Tuning a nanobody against a cyanobacterial single-stranded DNA-binding protein

The target was the single-stranded DNA-binding protein of Synechococcaceae cyanobacterium SM2_3_2.

Target sequence: MNQVILIGHLTANPESRYFASGANVTHFRIAVDRPKPRENQPQTDFFHCQAWGKLGDIISEFTRMGHQVAVQGSIHIESYDYEGQLRWKTYVKAENVRFLTSKAEATRLTEVREATAV

Starting nanobody, numbered sequentially rather than by an antibody scheme: QVQLVESGGGLVQAGGSLRLSCAVSGRTDGIDAMGWFRQAPGKEREFVATIRWRSGETLYADSVKGRFTISRDTAKNMVFLQMNSLKIEDTALYYCAVQLGGQGDLIPDRVWYDYWGQGTQVTVSS

Backbone model:
């Protein structure tokens, strides 16, 4: 059994990538606060997430940096080649996502981010 | 939680040098890696270099190997990019980025970084 449930905030806008096969993946990272962090220990954990296909499209369309989501999925460990070297990455493959940021709050976060970025 | 401020950009002739700096402030207790990315007009933000915060292990894009050097000062919470032998194609907005709580190897991909600076412009003229 490989199941994980996370509630956290996006650290950046999601990014979608499309492949020649017609498949697509949406990448996002979420920050999850630790409930009782010890002094001199990290207060927040950061998770890289992937969502494939329609779920990824919905995430890319409806979430932005700072939005809160609940993610249900599984942990994946994957190897990849970079310039001839074997490298490893760990991520959450999202199976279900619930949007926890209200429409009004999402609008407010967008306005703040645009004002700061200009 | 984390703020990143780049500096050191400017106008330089091809073949010249620049040194970019990035100051990191706020919650810095979880930094795993720092990186430099760049974005030319009409292009996607692309990987330049990254450094593992604790070990100093580095990874470079092929297009900058031998010309650029990433370094960090963990005591001052700073990361640097020394850019030598600059080419016109190096013209871009250069971003500093931080990965917090990373797992595994250094990854040369912007979607694995958590927080970003606003960028510093580097313009290389002929």

Every structure and effect described here was computed by a predictive model, not measured.

Following Pro108→Asn + Arg110→Asn, the nanobody was predicted to bind far more weakly. In its CDR3 loop, Pro108 had rested against the target's Tyr82, and Arg110 had formed a salt bridge with the target's Glu15. The model could not place the mutant reliably. Losing proline's rigidity may have unsettled the loop, but the two mutations could not be judged separately.

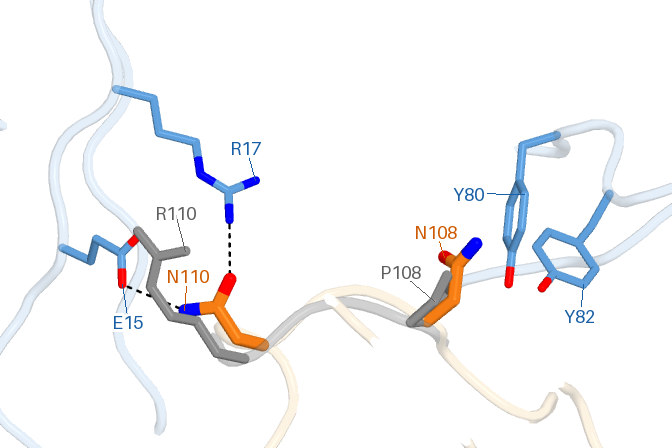
Arg110→Asn and Pro108→Asn near the target's Glu15, Arg17, Tyr80 and Tyr82, with old side chains gray, new ones orange and target residues blue. The close-ups each come from a single predicted structure, whose polar contacts are dashed; the text goes by what most predictions agree on, which may be fewer bonds.

If Leu59→Ala + Leu100→Trp were made, the model suggested, binding would be compromised. In CDR2, Leu59 had touched the target's Tyr82 and Arg87, whereas the shorter alanine reached only Tyr82. In CDR3, Trp100 merely repeated leucine's contacts with the target's Arg29 and Phe46. The loop also lost a backbone-to-backbone hydrogen bond between Asp105 and the target's Trp88, which may have contributed.

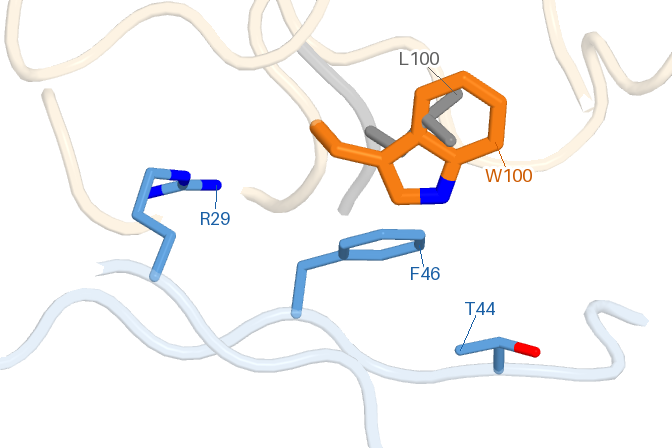
Leu100→Trp beside the target's Arg29, Thr44 and Phe46.

The model said Leu106→Phe left the interface about as strong as before. This CDR3 residue had hydrogen-bonded through backbone atoms to the target's Tyr80 and Arg87, and phenylalanine kept the Tyr80 bond. Such bonds depend little on the side chain, which probably explained the tolerance. The starting sequence remained the working design.

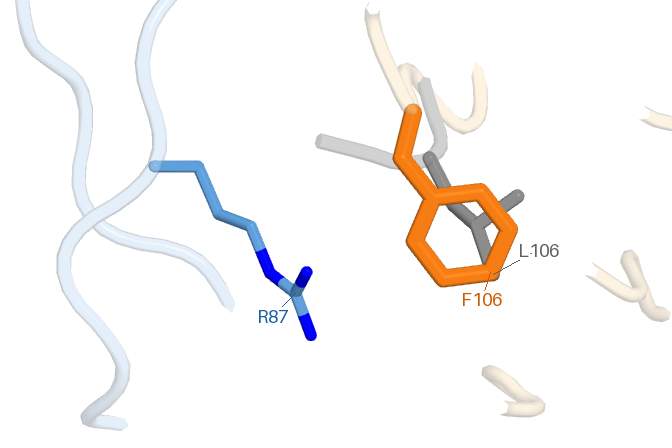
Leu106→Phe beside the target's Arg87.

For Arg27→Asn + Leu59→Ile, the predicted verdict on binding was neutral. In CDR1, Arg27 gave up its contact with the target's Gln43, while Ile59 kept the target's Tyr82 but lost Arg87. Both lost contacts seemed dispensable, and neither mutation was retained.

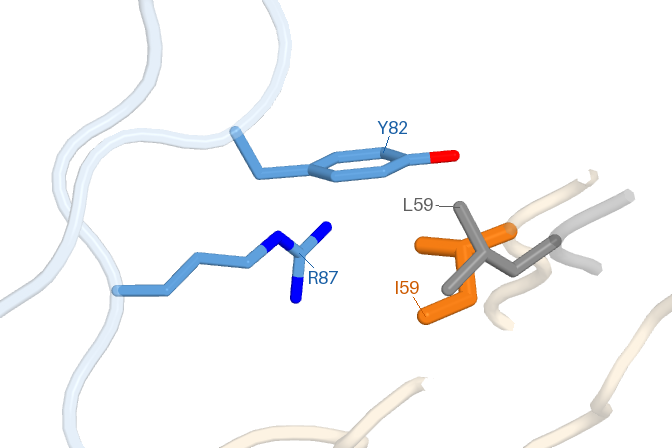
Leu59→Ile beside the target's Tyr82 and Arg87.

With Leu100→Phe + Arg110→Lys + Val111→Leu + Trp112→Phe, all in CDR3, the predicted hold on the target loosened. Phe100 and Lys110 preserved their predecessors' main contacts, and Leu111 lost only the target's His48. Trp112, however, had spread across the target's His48, Lys89, Thr90 and Tyr91, and phenylalanine reached only His48. The smaller ring was a plausible cause, though it was not tested alone.

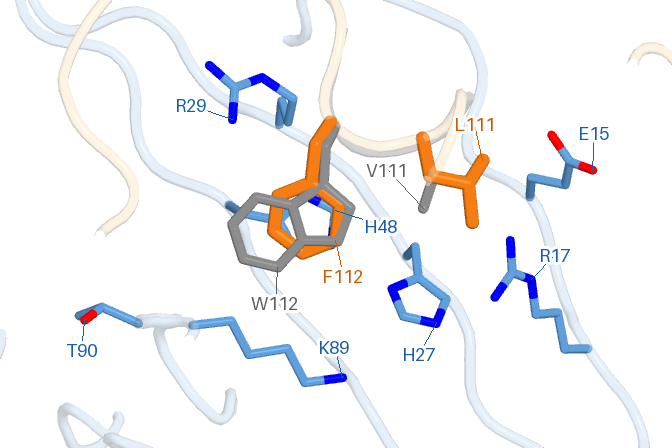
Val111→Leu and Trp112→Phe among the target's Glu15, Arg17, His27, Arg29, His48, Lys89 and Thr90.

Following Gly101→Arg + Pro108→Asn, predicted binding was much weaker, and no trustworthy complex emerged. Gly101 in CDR3 had only grazed the target's Phe46, but glycine allows backbone turns that arginine may resist. Pro108→Asn had now featured in both unplaceable mutants, casting suspicion on it without isolating it.

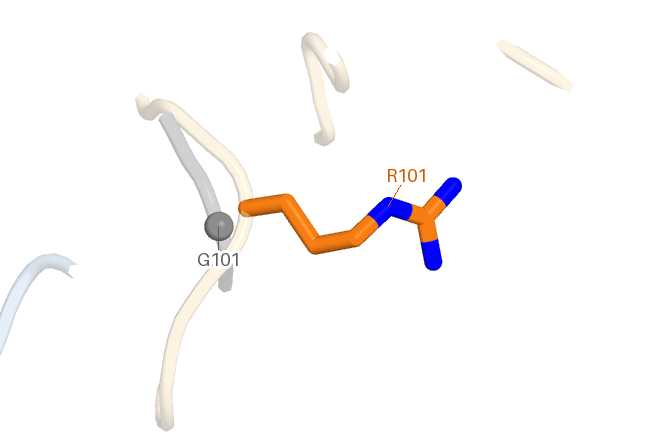
Gly101→Arg, with no target residue near enough to be drawn.

Making Met34→Val + Val111→Tyr would, by the model's estimate, improve binding. Position 34 in CDR1 had no lasting target contact with either side chain. Tyr111 lay against the target's Glu15, Arg17 and His27, as valine had, but left His48. The nanobody's Leu100 gained contact with the target's Thr11, and Trp112 a backbone hydrogen bond to the target's Arg29, while Asp105, Leu106 and Asp109 each lost a polar link. These mixed changes did not clearly explain the gain. This mutant became the working design.

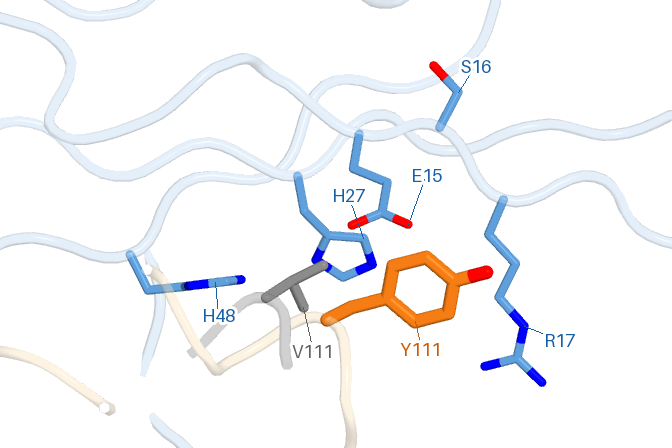
Val111→Tyr beside the target's Glu15, Ser16, Arg17, His27 and His48.

According to the model, Gly104→Pro strengthened the interface. Glycine at this CDR3 position had made no stable contact, whereas the proline ring nestled against the target's Trp88, Lys89 and Thr90. Its neighbors Gln103, Asp105 and Leu106 gained backbone-mediated hydrogen bonds to the target's Thr90, Trp88 and Tyr80, respectively, although Leu100 and Trp112 lost theirs to the target's Arg29. Proline probably both supplied nonpolar surface and held the loop in a shape suited to the target's strand. It joined the working design.

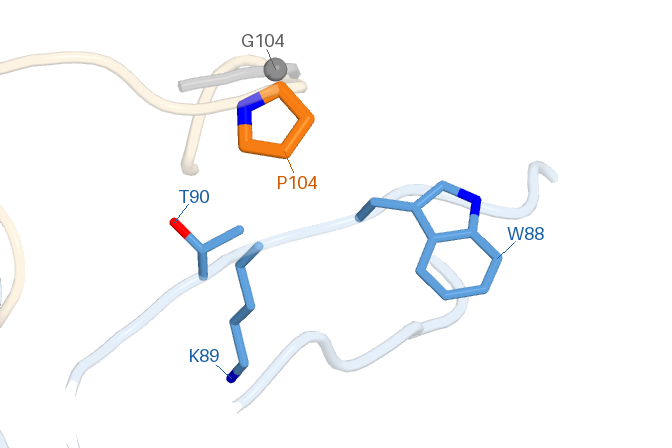
Gly104→Pro beside the target's Trp88, Lys89 and Thr90.

For Leu59→Trp + Leu106→Tyr, the computed verdict was strongly unfavorable. The leucines had engaged the target's Tyr82, Arg87 and Tyr80, and the mutant had no dependable placement. Since position 106 had earlier accepted a ring, crowding by Trp59 was one possibility, though tyrosine's hydroxyl could also have mattered.

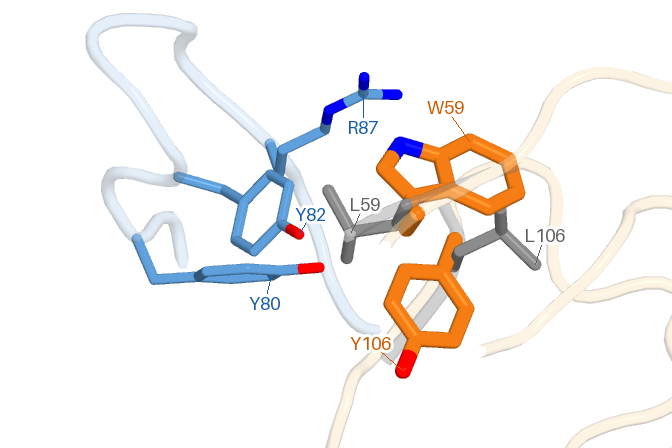
Leu59→Trp and Leu106→Tyr near the target's Tyr80, Tyr82 and Arg87.

With Gln103→Thr + Ile107→Ser + Arg110→Tyr + Trp112→Tyr, the modelled grip loosened greatly, leaving no credible bound arrangement. These CDR3 positions had supplied a hydrogen bond to the target's Thr90, packing against its Tyr80 and Lys89, the bridge to its Glu15, and tryptophan's broad footprint. Too much changed at once to assign blame.

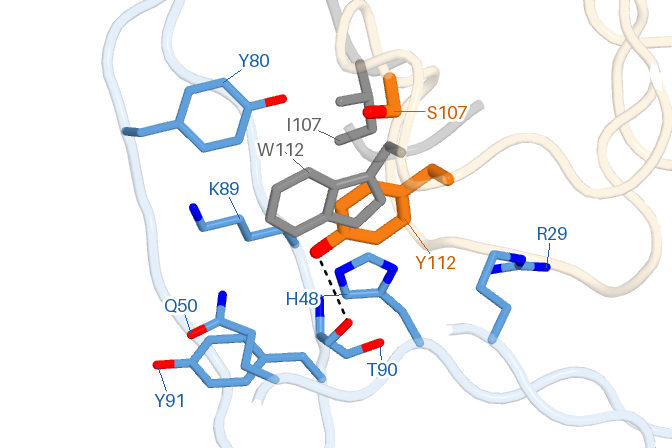
Trp112→Tyr and Ile107→Ser among the target's Arg29, His48, Gln50, Tyr80, Lys89, Thr90 and Tyr91.

Following Ser55→Asn + Arg110→Lys, the nanobody was expected to bind about as strongly as before. Position 55 in CDR2 stayed clear of the target, and Lys110 did not maintain arginine's salt bridge with the target's Glu15. That bridge therefore seemed to add little, as is common for charges exposed to water. The working design was unchanged.

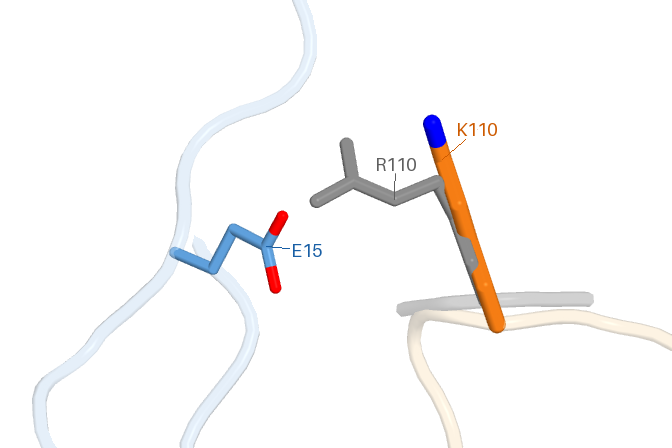
Arg110→Lys beside the target's Glu15.

If Gln103→Tyr were made, predicted binding would be severely compromised. Glutamine had hydrogen-bonded to the backbone of the target's Thr90, but tyrosine instead packed and hydrogen-bonded against the target's Arg29. The nanobody's Pro104 lost its packing on the target's Trp88, Lys89 and Thr90. The new contacts apparently came at the cost of a well-seated loop.

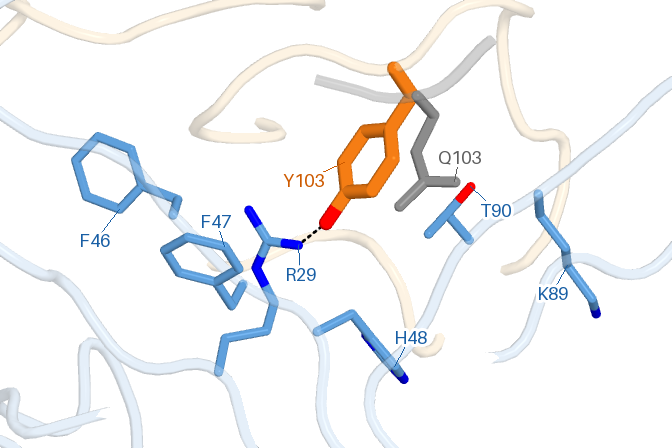
Gln103→Tyr among the target's Arg29, Phe46, Phe47, His48, Lys89 and Thr90.

The model indicated that Arg27→Asn, now alone, left binding essentially intact. Arginine had only brushed the target's Thr44 in the working design, and asparagine made no persistent contact. This position appeared peripheral, and the mutation was not kept.

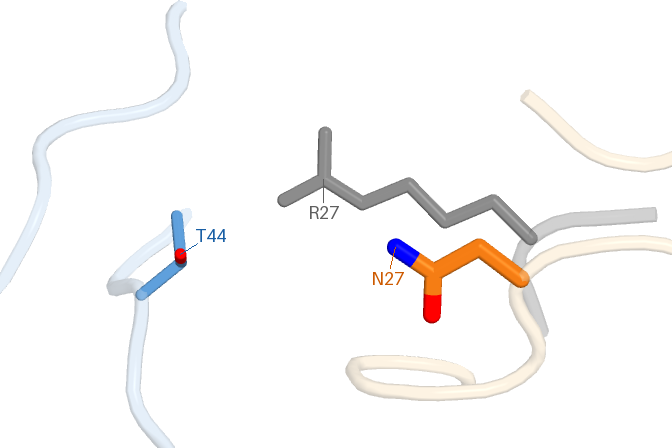
Arg27→Asn beside the target's Thr44.

For Trp112→Lys, the predicted verdict was sharply unfavorable. Tryptophan had covered the target's His27, His48, Lys89 and Tyr91, while lysine touched only His48. A slender, charged chain probably could not replace a broad ring on this patch. This single mutation supported the suspicion raised by Phe112 that aromatic area mattered here.

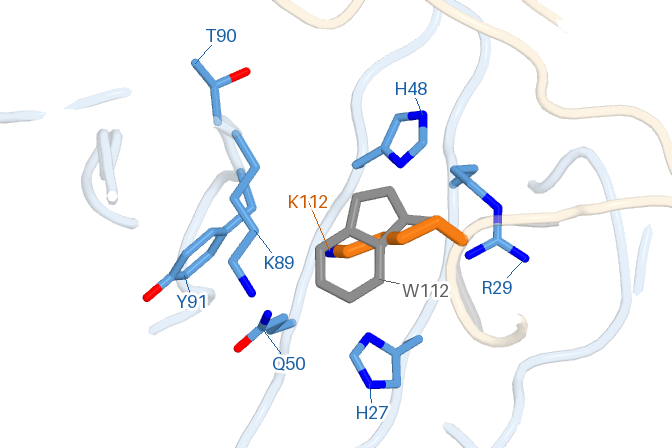
Trp112→Lys among the target's His27, Arg29, His48, Gln50, Lys89, Thr90 and Tyr91.

With Pro104→Trp + Ile107→Val, the computed hold loosened. Of proline's three target partners, tryptophan kept only Trp88, and Val107 kept the target's Lys89 but lost Tyr80. The backbone hydrogen bonds from Asp105 to the target's Trp88 and from Leu106 to its Tyr80 also disappeared. This fitted a shaping role for proline, although valine may have shared responsibility.

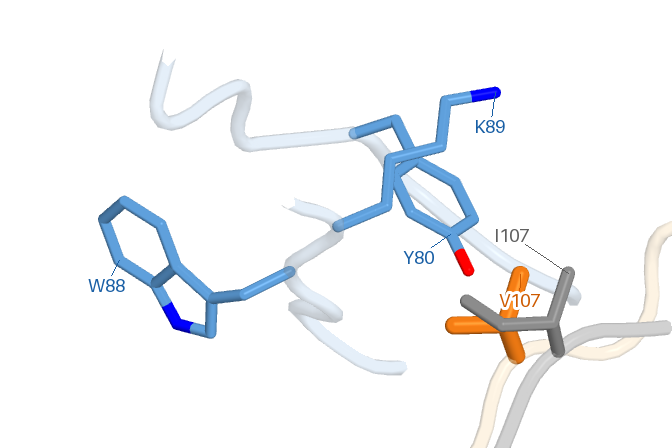
Ile107→Val beside the target's Tyr80, Trp88 and Lys89.

Following Gln103→Glu, binding was predicted to be far weaker. Glutamate kept a hydrogen bond to the backbone of the target's Thr90 and added another to that residue, so its own contacts did not explain the drop. As with Tyr103, though, Pro104 came away from the target's Trp88 and Lys89. Introducing a charge may have disturbed the loop despite the near-identical shape.

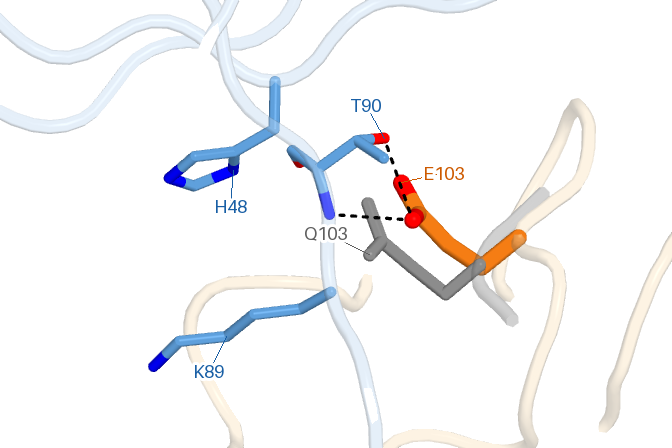
Gln103→Glu beside the target's His48, Lys89 and Thr90.

If Gly102→Asn + Arg110→Lys + Tyr111→Leu + Tyr115→Asn were made in CDR3, the model suggested, binding would improve. Asn102 only skimmed the target's Thr90, as glycine had, and Leu111 preserved tyrosine's contacts with the target's Glu15, Arg17, His27 and Arg29. Lys110 dropped the bridge to the target's Glu15, and Asn115 gave up tyrosine's packing and hydrogen bond at its Thr11. The contacts did not account for the improvement, and no single mutation could be credited. All four were carried forward.

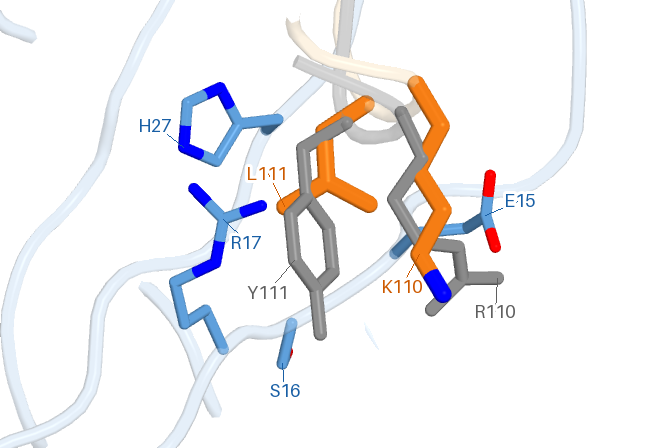
Tyr111→Leu and Arg110→Lys beside the target's Glu15, Ser16, Arg17 and His27.

That mutant was the best overall, with a confidently modelled interface and much stronger predicted binding than the start. It carried Met34→Val + Gly102→Asn + Gly104→Pro + Arg110→Lys + Val111→Leu + Tyr115→Asn.

Final sequence: QVQLVESGGGLVQAGGSLRLSCAVSGRTDGIDAVGWFRQAPGKEREFVATIRWRSGETLYADSVKGRFTISRDTAKNMVFLQMNSLKIEDTALYYCAVQLGNQPDLIPDKLWYDNWGQGTQVTVSS

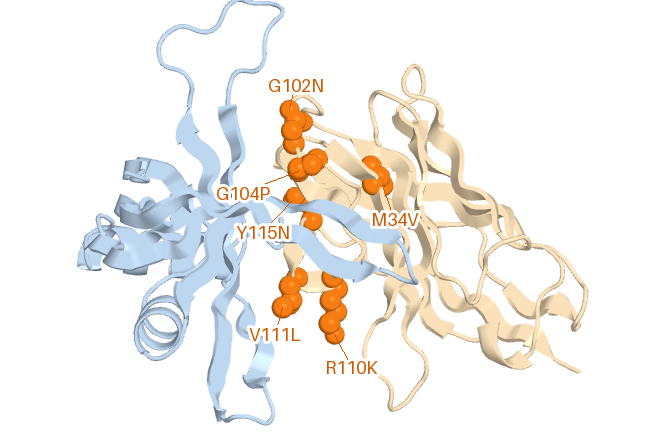
The whole final complex, with the target pale blue, the nanobody pale orange and side chains that differ from the start as orange spheres.

Taken together, the predictions favored a CDR3 shaped to lie along the target's Trp88 to Tyr91 strand. The best-supported choices in the nanobody were neutral glutamine at 103, bonded to the target's Thr90 backbone, proline at 104, and tryptophan at 112, covering the target's His27, His48, Lys89 and Tyr91. Asp105 and Leu106 supplied backbone hydrogen bonds, while Leu59 and Pro108 met the target's Tyr82, though their mutations were never tested singly. Position 111 accommodated valine, leucine or tyrosine against the target's Glu15, Arg17 and His27. Asp109 and Asp114, never varied, paired with the target's Arg17 and Arg29, whereas the contacts of Arg27 and Arg110 seemed expendable. The predictions argued against a bulky or acidic residue at 103, a smaller or charged one at 112 and, more tentatively, replacing either loop proline or putting tryptophan at 59.